A surface that mixes oily side chains with polar groups poses a chemical problem: a binder must cover the former without stranding the latter, which lose their water when buried. The target here, bacterial glycine cleavage system H protein, offered such a mixture of aliphatic, aromatic, amide and charged residues. The binder was a nanobody, numbered sequentially along its chain rather than by an antibody scheme.

Target sequence: MPDLSGMRFSQSHEWVKTDGDSATVGITEYAQSQLGDVIYLELPNVGQTLEQGGKLGVIESVKAASDLYSPVAGQVSEVNQELKEHPEYVNQDPYGKGWIIKLAGVKDNSALFDAKAYDAFVQGQSGS

Starting nanobody: QVQLVESGGGLVQAGGSLRLSCAASERNLIGLVMGWFRQAPGKEREFVAAIEWSSGSTDYADSVKGRFTISRDNNKNTISLQMNSLKPEDTAVYYCAAVFGFFRRDSEEVYNHWGQGTQVTVSS

Predicted starting complex, target first:
């Protein structure tokens, strides 16, 4: 199990890990398991400014397509180019090789779940 | 915690129209997918239509394509289902449903917020 300490999570199932004013963003293990086999991602442009909750791209699987939303505001500093040829990294290693974007100038990650709260949020969505 | 309230059901003649509405109580709609399911007496609940809130992307069951239109009203946090050319086979309790995140929109199992349902009856 990867170490999720220090990560934050959104209700739309993106994770963010911050390091100073930089951040890395991807989708959660739960999200990839529900999407099924990822076949394509539409990635943002490097230099693009994102608001918290702003659309960062699209993820497509054999079952469906979904918009992706940034859990934090910032400017796109890097996109994972390997996902163009290896979108399955999102399924295989969502918290590692499956990272999607990196952001700079990140200031605030309030209104996000920690891992325990995210787990409770996901479980509260099931079984009701 | 999302609360869903349906309205607009009723009795209508075959060939007629009805408009259903569903209001969501949630203030933060990022990642929200909302949809309609229906259940006729003695049948399993089936998918009707869904909309992803942020993009407006829609999906429809084959049995309703061209007759039903799902839409959203950003100002009122509501979705609507315009049902035209109604048939007796459309008679059912219609349920509004919601989930955060995107998965298989036509699978009731992924939706975890449900309204109480509204009856639509189409007389022949």
């Amino acid at each position: 199990m990867p170490d999720l300490s220090g990560m934050r999570f959104s209700q739309s199932h993106e994770w963010v890990k911050t390091d100073g004013d930089s951040a890395t963003v991807g989708i959660t293990e739960y999200a990839q398991s529900q999407l099924g086999d990822v076949i394509y991602l539409e990635l943002p442009n490097v230099g693009q400014t994102l608001e918290q909750g702003g659309k960062l791209g699209v993820i497509e699987s054999v079952k469906a397509a979904s918009d992706l939303y940034s859990p934090v505001a910032g400017q796109v500093s890097e996109v994972n180019q390997e996902l163009k040829e290896h979108p399955e990294y999102v399924n295989q290693d969502p918290y590692g090789k499956g990272w999607i974007i990196k952001l700079a100038g990140v200031k605030d990650n309030s209104a996000l779940f920690d891992a325990k709260a995210y787990d409770a949020f996901v479980q509260g969505q099931s079984g009701s | 915690q999302v609360q869903l309230v349906e309205s607009g059901g009723g009795l209508v003649q075959a060939g007629g129209s009805l408009r259903l509405s569903c209001a969501a109580s949630e203030r933060n709609l990022i990642g929200l997918v909302m949809g309609w399911f229906r259940q006729a007496p003695g049948k399993e609940r089936e998918f009707v239509a869904a909309i992803e809130w942020s993009s407006g992307s829609t999906d429809y069951a084959d049995s309703v394509k061209g007759r039903f239109t799902i839409s959203r009203d950003n100002n009122k946090n509501t979705i609507s289902l315009q049902m035209n050319s109604l048939k007796p086979e459309d008679t059912a309790v219609y349920y509004c449903a919601a989930v955060f995140g995107f998965f298989r929109r036509d699978s009731e199992e992924v939706y975890n917020h449900w309204g109480q349902g509204t009856q639509v009856t189409v007389s022949s």

Every structure and every effect on binding described here was computed, and none was measured. Changed residues always belong to the binder, and the partners they touch to the target.

Trial 1 applied F103G+R104A+N112H to CDR3 of the starting design. Phe103 had rested on Tyr30 and Gln34, Arg104 on Lys63, and Asn112 on Gln125, whose backbone it hydrogen-bonded. Predicted affinity rose, and this became the running best. Gly103 made a backbone hydrogen bond to Ser66, Ala104 grazed Ala64, and His112 kept the Gln125 bond while reaching Ser126. The binder's Arg105 gained a salt bridge to Asp67. Shedding two large side chains may have let the loop settle, though no change was isolated.

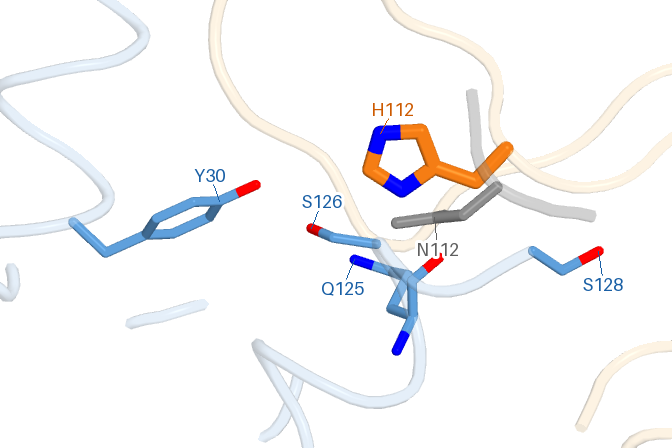
N112H near target Tyr30, Gln125 and Ser126, with the old side chain gray, the new one orange and target residues blue. Throughout, dashed lines are the polar contacts of just the one model drawn; the text goes by what most predictions agree on, which may be fewer bonds.

Trial 2 made G31R+S57G+A104G, one change per CDR. The old residues had only brushed Ser12, Asp67 and Ala64, respectively. Predicted affinity fell sharply, and no reliable binding arrangement emerged. Arginine may have lacked room, or the new glycines may have loosened their loops.

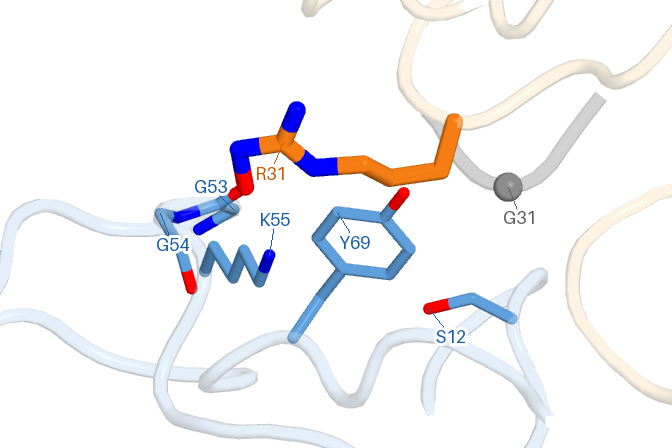
G31R with target Ser12, Gly53, Lys55 and Tyr69.

Trial 3 tested N28Y+G31A in CDR1. Asn28 had packed against Gln11 and hydrogen-bonded to it through both backbone and side chain, while Gly31 lay lightly against Ser12. The variant was a far poorer predicted binder and could not be placed with confidence. Either change might have disturbed the loop beside Gln11, since asparagine and glycine both adopt backbone angles that other residues resist.

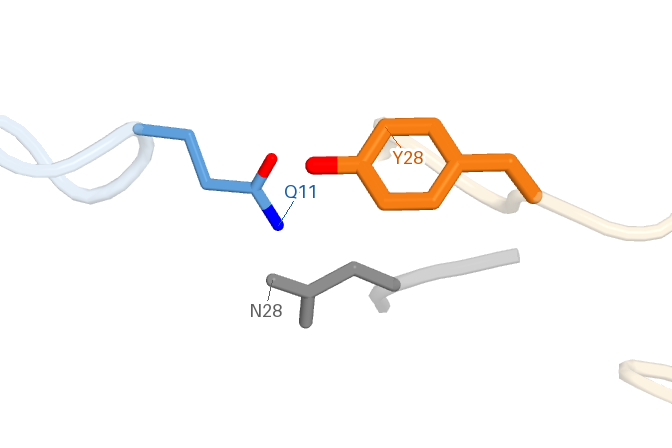
N28Y beside target Gln11, laid onto the earlier design's pose.

Trial 4 introduced E52L+G101L. Glu52, in CDR2, had packed on and hydrogen-bonded to Tyr69, close to the like charge of Asp67; Gly101, in CDR3, had skimmed His13. The pair came out far behind in the prediction, with no dependable pose. Any relief of charge repulsion was perhaps outweighed by losing the hydrogen bond or by crowding at position 101.

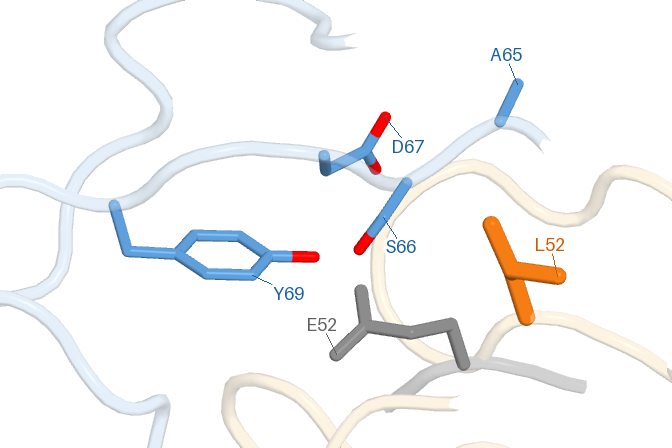
E52L with target Ser66, Asp67 and Tyr69.

In trial 5 the changes were G31L+R105S. Gly31 had minimal contact with Ser12, and Arg105 formed the salt bridge to Asp67. Predicted affinity decreased greatly, leaving the placement uncertain. Serine could not supply that charge pairing, but added bulk at position 31 was an equally plausible cause.

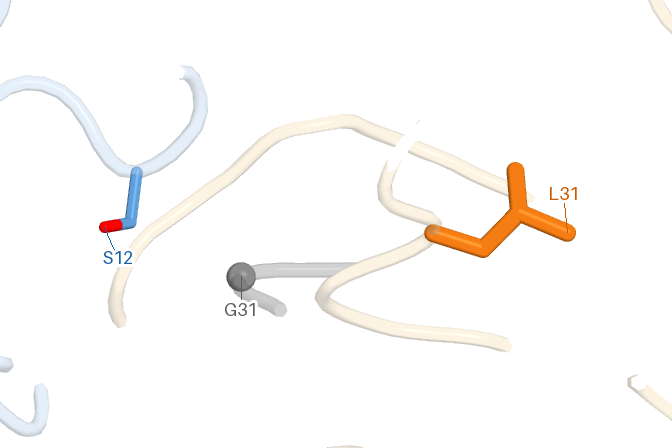
G31L beside target Ser12, laid onto the earlier design's pose.

Trial 6 combined N28R+S55R+A104V. Asn28 had held Gln11, Ser55 in CDR2 had hydrogen-bonded to Asp67 and Tyr69, and Ala104 had just reached Ala64. This was a much poorer predicted binder, without a trustworthy pose. Arginine near an aspartate looks attractive, but long side chains probably could not reproduce the close hydrogen bonds of short ones.

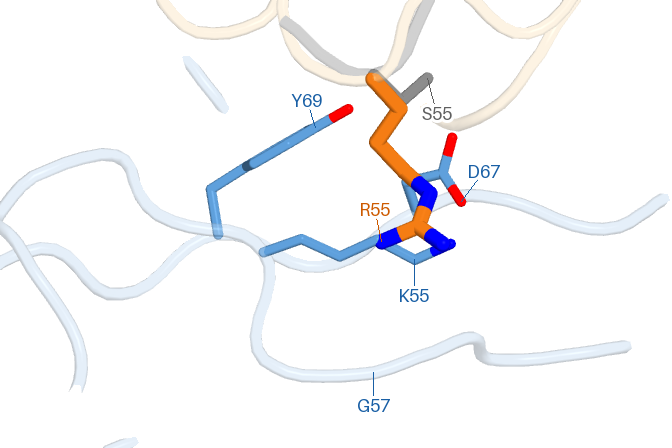
S55R near target Lys55, Asp67 and Tyr69, laid onto the earlier design's pose.

Trial 7 paired N28Y+F102T. Asn28 had bonded to Gln11, while Phe102 in CDR3 filled a largely hydrophobic pocket lined by His13, Ile27, Ala31, Leu35, Ile59, Ser66 and Leu68. Predicted affinity fell steeply, and no convincing complex formed. Threonine would likely have underfilled the pocket, although N28Y had already appeared in another large loss.

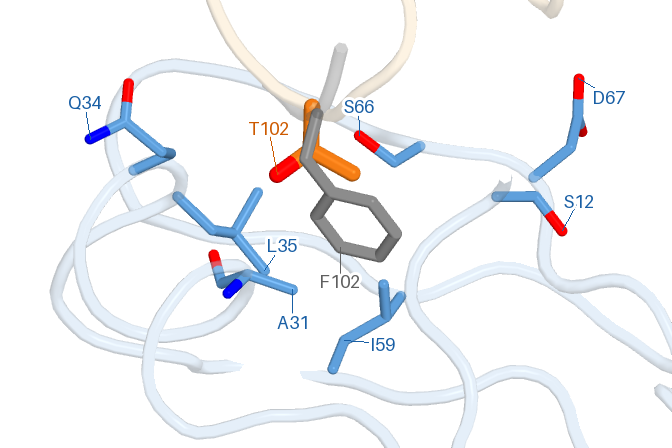
F102T near target Ala31, Leu35, Ile59 and Ser66, laid onto the earlier design's pose.

Trial 8 made I30F+F100P. Ile30 in CDR1 had packed on Gly53, with a backbone hydrogen bond to Gln11. Phe100 in CDR3 had lain against Gln11, Phe121 and Gln125, its backbone bonding to His13 and Gln125. The design came out far behind in the prediction, its pose unresolved. Proline lacks both an aromatic ring and a backbone NH, so it may have cost packing and hydrogen bonding together.

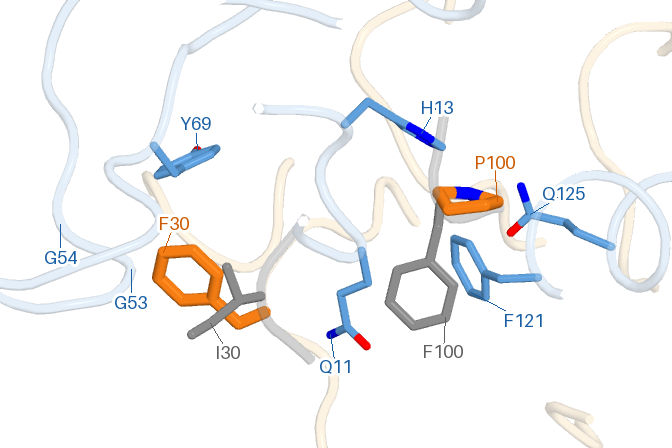
I30F+F100P near target Gln11, His13, Gly53 and Phe121, laid onto the earlier design's pose.

Trial 9 tried S54I+F102Y. Ser54 in CDR2 had rested on Tyr69, and Phe102 had occupied the pocket. Predicted affinity was essentially unchanged, so the running best stood. Ile54 still packed on Tyr69, and Tyr102 kept the pocket contacts while hydrogen-bonding to Glu14 and the Ser12 backbone. The binder's Gly103 lost its bond to Ser66. The new bonds may only have repaid that loss and the cost of burying a hydroxyl.

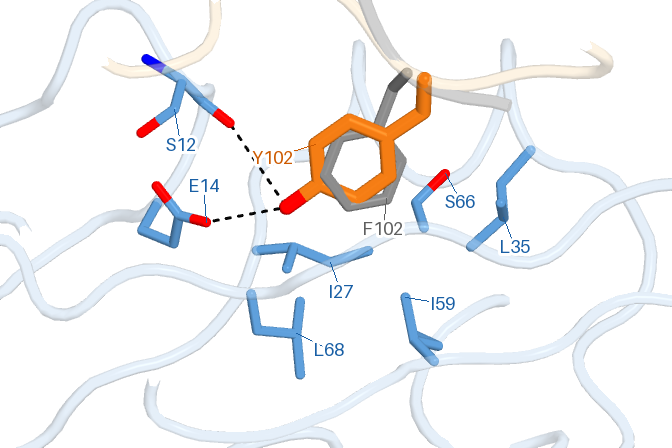
F102Y with target Ser12, Glu14, Ile27, Leu35 and Leu68.

Trial 10 tested N28F+S55A, at residues that had hydrogen-bonded to Gln11 and to Asp67 and Tyr69, respectively. Predicted affinity decreased markedly, and no credible pose was found. Neither new side chain could form hydrogen bonds, which may have weakened two anchors at once.

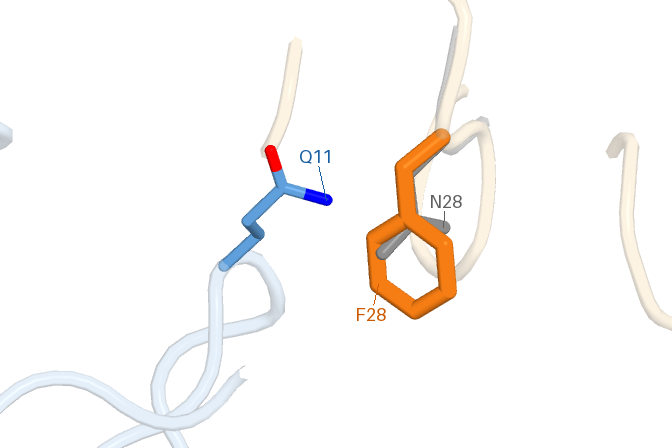
N28F beside target Gln11.

Trial 11 introduced S57Q+A104F, where the old residues had made only glancing contact with Asp67 and Ala64. The result was a poorer predicted binder. Gln57 remained marginal, and Phe104 packed on Gln34, Leu35 and Lys63, but the binder lost its Arg105 salt bridge and the packing of Glu52 on Tyr69. The ring may have won local contacts by shifting its neighbours away from better ones.

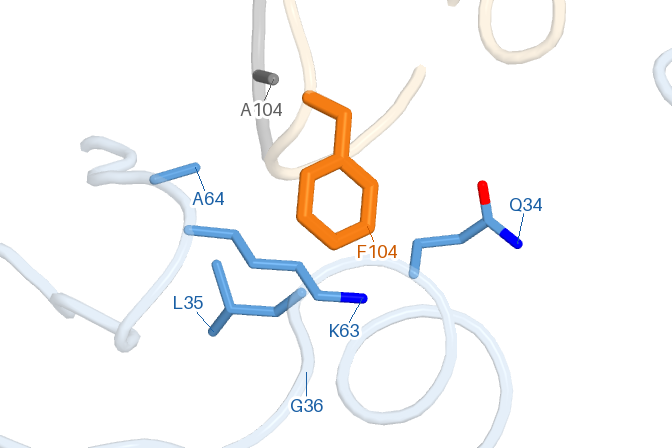
A104F with target Gln34, Leu35, Lys63 and Ala64.

Trial 12 made L29S+S54I. Leu29 in CDR1 had scarcely met Gln11, and Ser54 had leaned on Tyr69. Predicted affinity fell a long way, with no settled pose. Because S54I had been tolerated in trial 9, suspicion fell on L29S. Its slight target contact did not explain the loss; the leucine may have supported the loop from within.

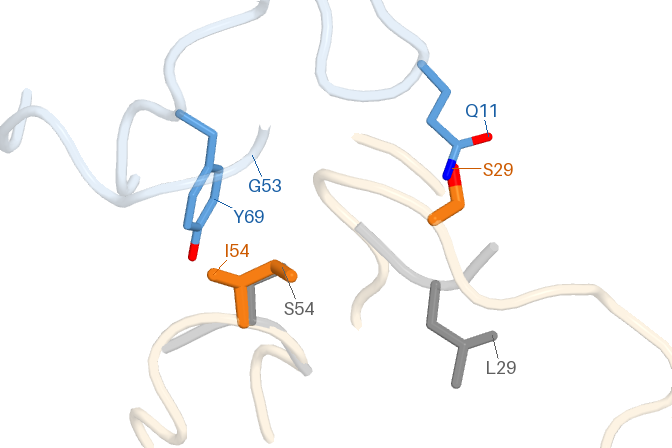
L29S+S54I near target Gln11, Gly53 and Tyr69, laid onto the earlier design's pose.

Trial 13 applied S54G+F102M to the serine on Tyr69 and the phenylalanine in the pocket. Predicted affinity increased, and both changes entered the running best. Gly54 hardly reached Tyr69, while Met102 packed on Ile27, Ala31, Leu35 and Ser66 and made a backbone hydrogen bond to Gln34. The binder's Ile30 regained contact with Tyr69 and its His113 met Gln125, though its Gly103 lost the Ser66 bond. Flexible methionine, the smaller residue at position 54, or both may have eased the overall fit.

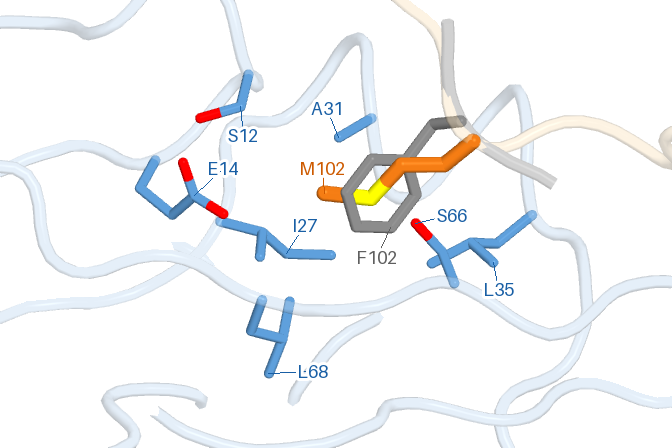
F102M with target Ile27, Ala31, Leu35, Ser66 and Leu68.

Trial 14 tested G54H+G103E. The first glycine had brushed Tyr69, the second Gln34 and Ala64. This variant came out far behind in the prediction. His54 packed on Tyr69, Glu103 gained no real contact, and the binder's Met102 reached His13 while its His112 left Ser126. These small shifts explained little, although an unpaired carboxylate at the interface could have been costly.

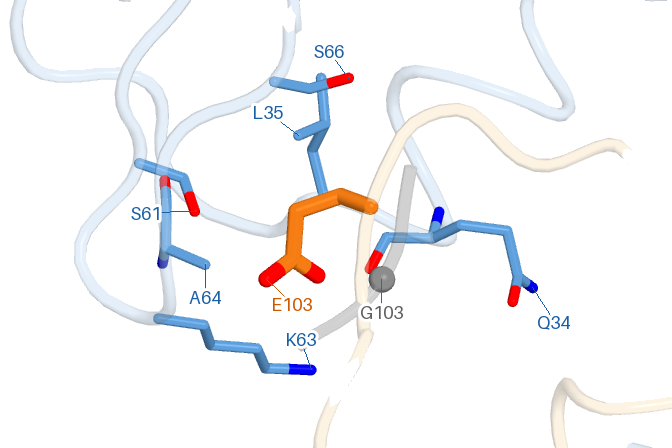
G103E with target Gln34, Lys63, Ala64 and Ser66.

Trial 15 combined N28L+G31S+G101N. Asn28 had a backbone bond to Gln11, Gly31 had grazed Ser12 and Tyr69, and Gly101 had grazed His13 and Gln34. Predicted affinity dropped heavily, and the binder could not be reliably positioned. The glycines may have marked tight spots or turns unsuited to any side chain.

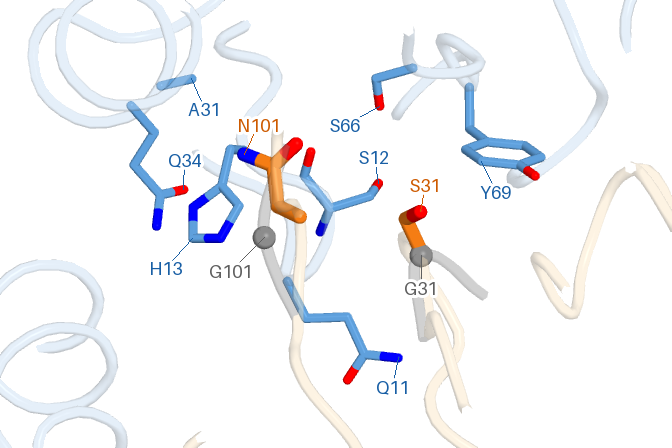
G31S+G101N near target Ser12, His13, Gln34 and Tyr69, laid onto the earlier design's pose.

Trial 16 made N28G+F100D. Asn28 had bonded to Gln11, and Phe100 had covered Gln11, Phe121 and Gln125 while bonding through its backbone. It was a far poorer predicted binder, with no secure pose. Aspartate retained a backbone NH but offered a charge in place of the ring, probably a poor match for the target's Phe121.

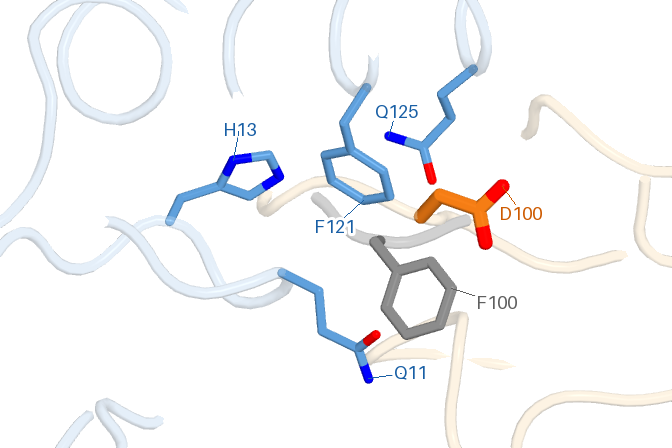
F100D near target Gln11, His13, Phe121 and Gln125, laid onto the earlier design's pose.

Trial 17 introduced I30L+E52D. Ile30 had packed on Tyr69 and bonded to Gln11 through its backbone; Glu52 had hydrogen-bonded to Tyr69 while pressing on the like-charged Asp67. Predicted affinity rose, making this the running best. Leu30 kept its contacts and added Gly53. Asp52 kept the Tyr69 bond and, though still near Asp67, no longer packed against it. The binder's Asn28 now packed on Gln11, and its Met102 on Leu68. Both changes plausibly refined shape while preserving chemistry.

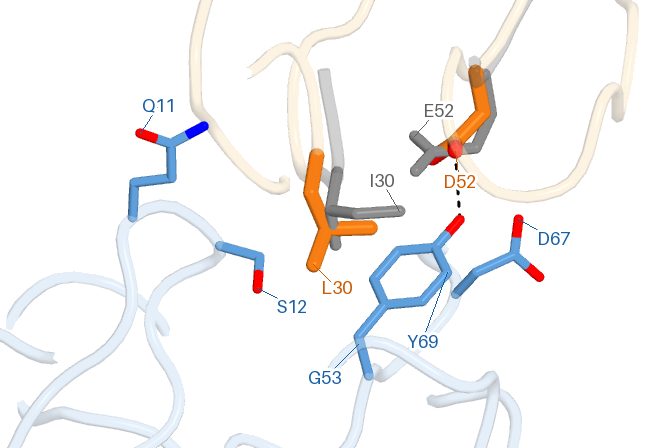
I30L+E52D with target Gln11, Gly53, Asp67 and Tyr69.

That design was the overall best, carrying I30L+E52D+S54G+F102M+F103G+R104A+N112H. It was a far better predicted binder than the start, with moderate confidence in its modelled interface.

Final nanobody: QVQLVESGGGLVQAGGSLRLSCAASERNLLGLVMGWFRQAPGKEREFVAAIDWGSGSTDYADSVKGRFTISRDNNKNTISLQMNSLKPEDTAVYYCAAVFGMGARDSEEVYHHWGQGTQVTVSS

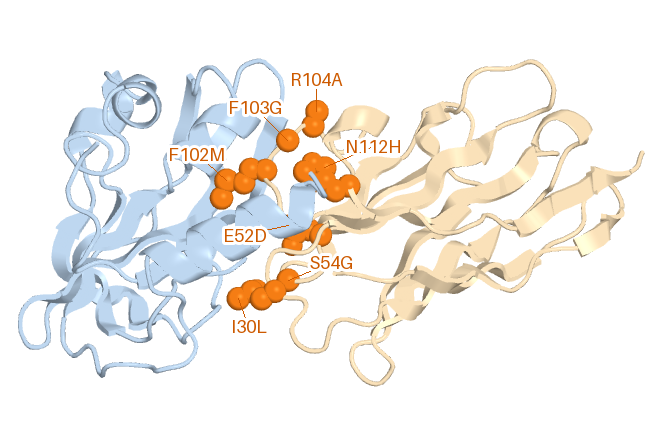
The whole final complex, with the target pale blue, the binder pale orange and side chains that differ from the start as orange spheres.

The predictions favored a binder with a sizeable hydrophobic residue at position 102, methionine in the best design, for the pocket around target Ile27, Ala31, Leu35 and Leu68. They favored Phe100 against target Phe121, with its backbone bonded to His13 and Gln125, and histidines at 112 and 113 against target Gln125. In CDR1, Asn28 and an aliphatic residue at 30 held target Gln11. The target's Asp67 and Tyr69 were best served by short polar side chains, the binder's Asp52 and Ser55, with its Arg105 supplying the countercharge.

The predictions also favored keeping binder positions 31, 101, 103 and 104 small, and retaining Leu29. They argued against replacing Asn28, Gly31, Ser55, Phe100 or Gly101, or shrinking position 102 to threonine. Because changes always came in groups, these preferences remained inferences, but extra contacts alone were never a dependable sign of higher predicted affinity.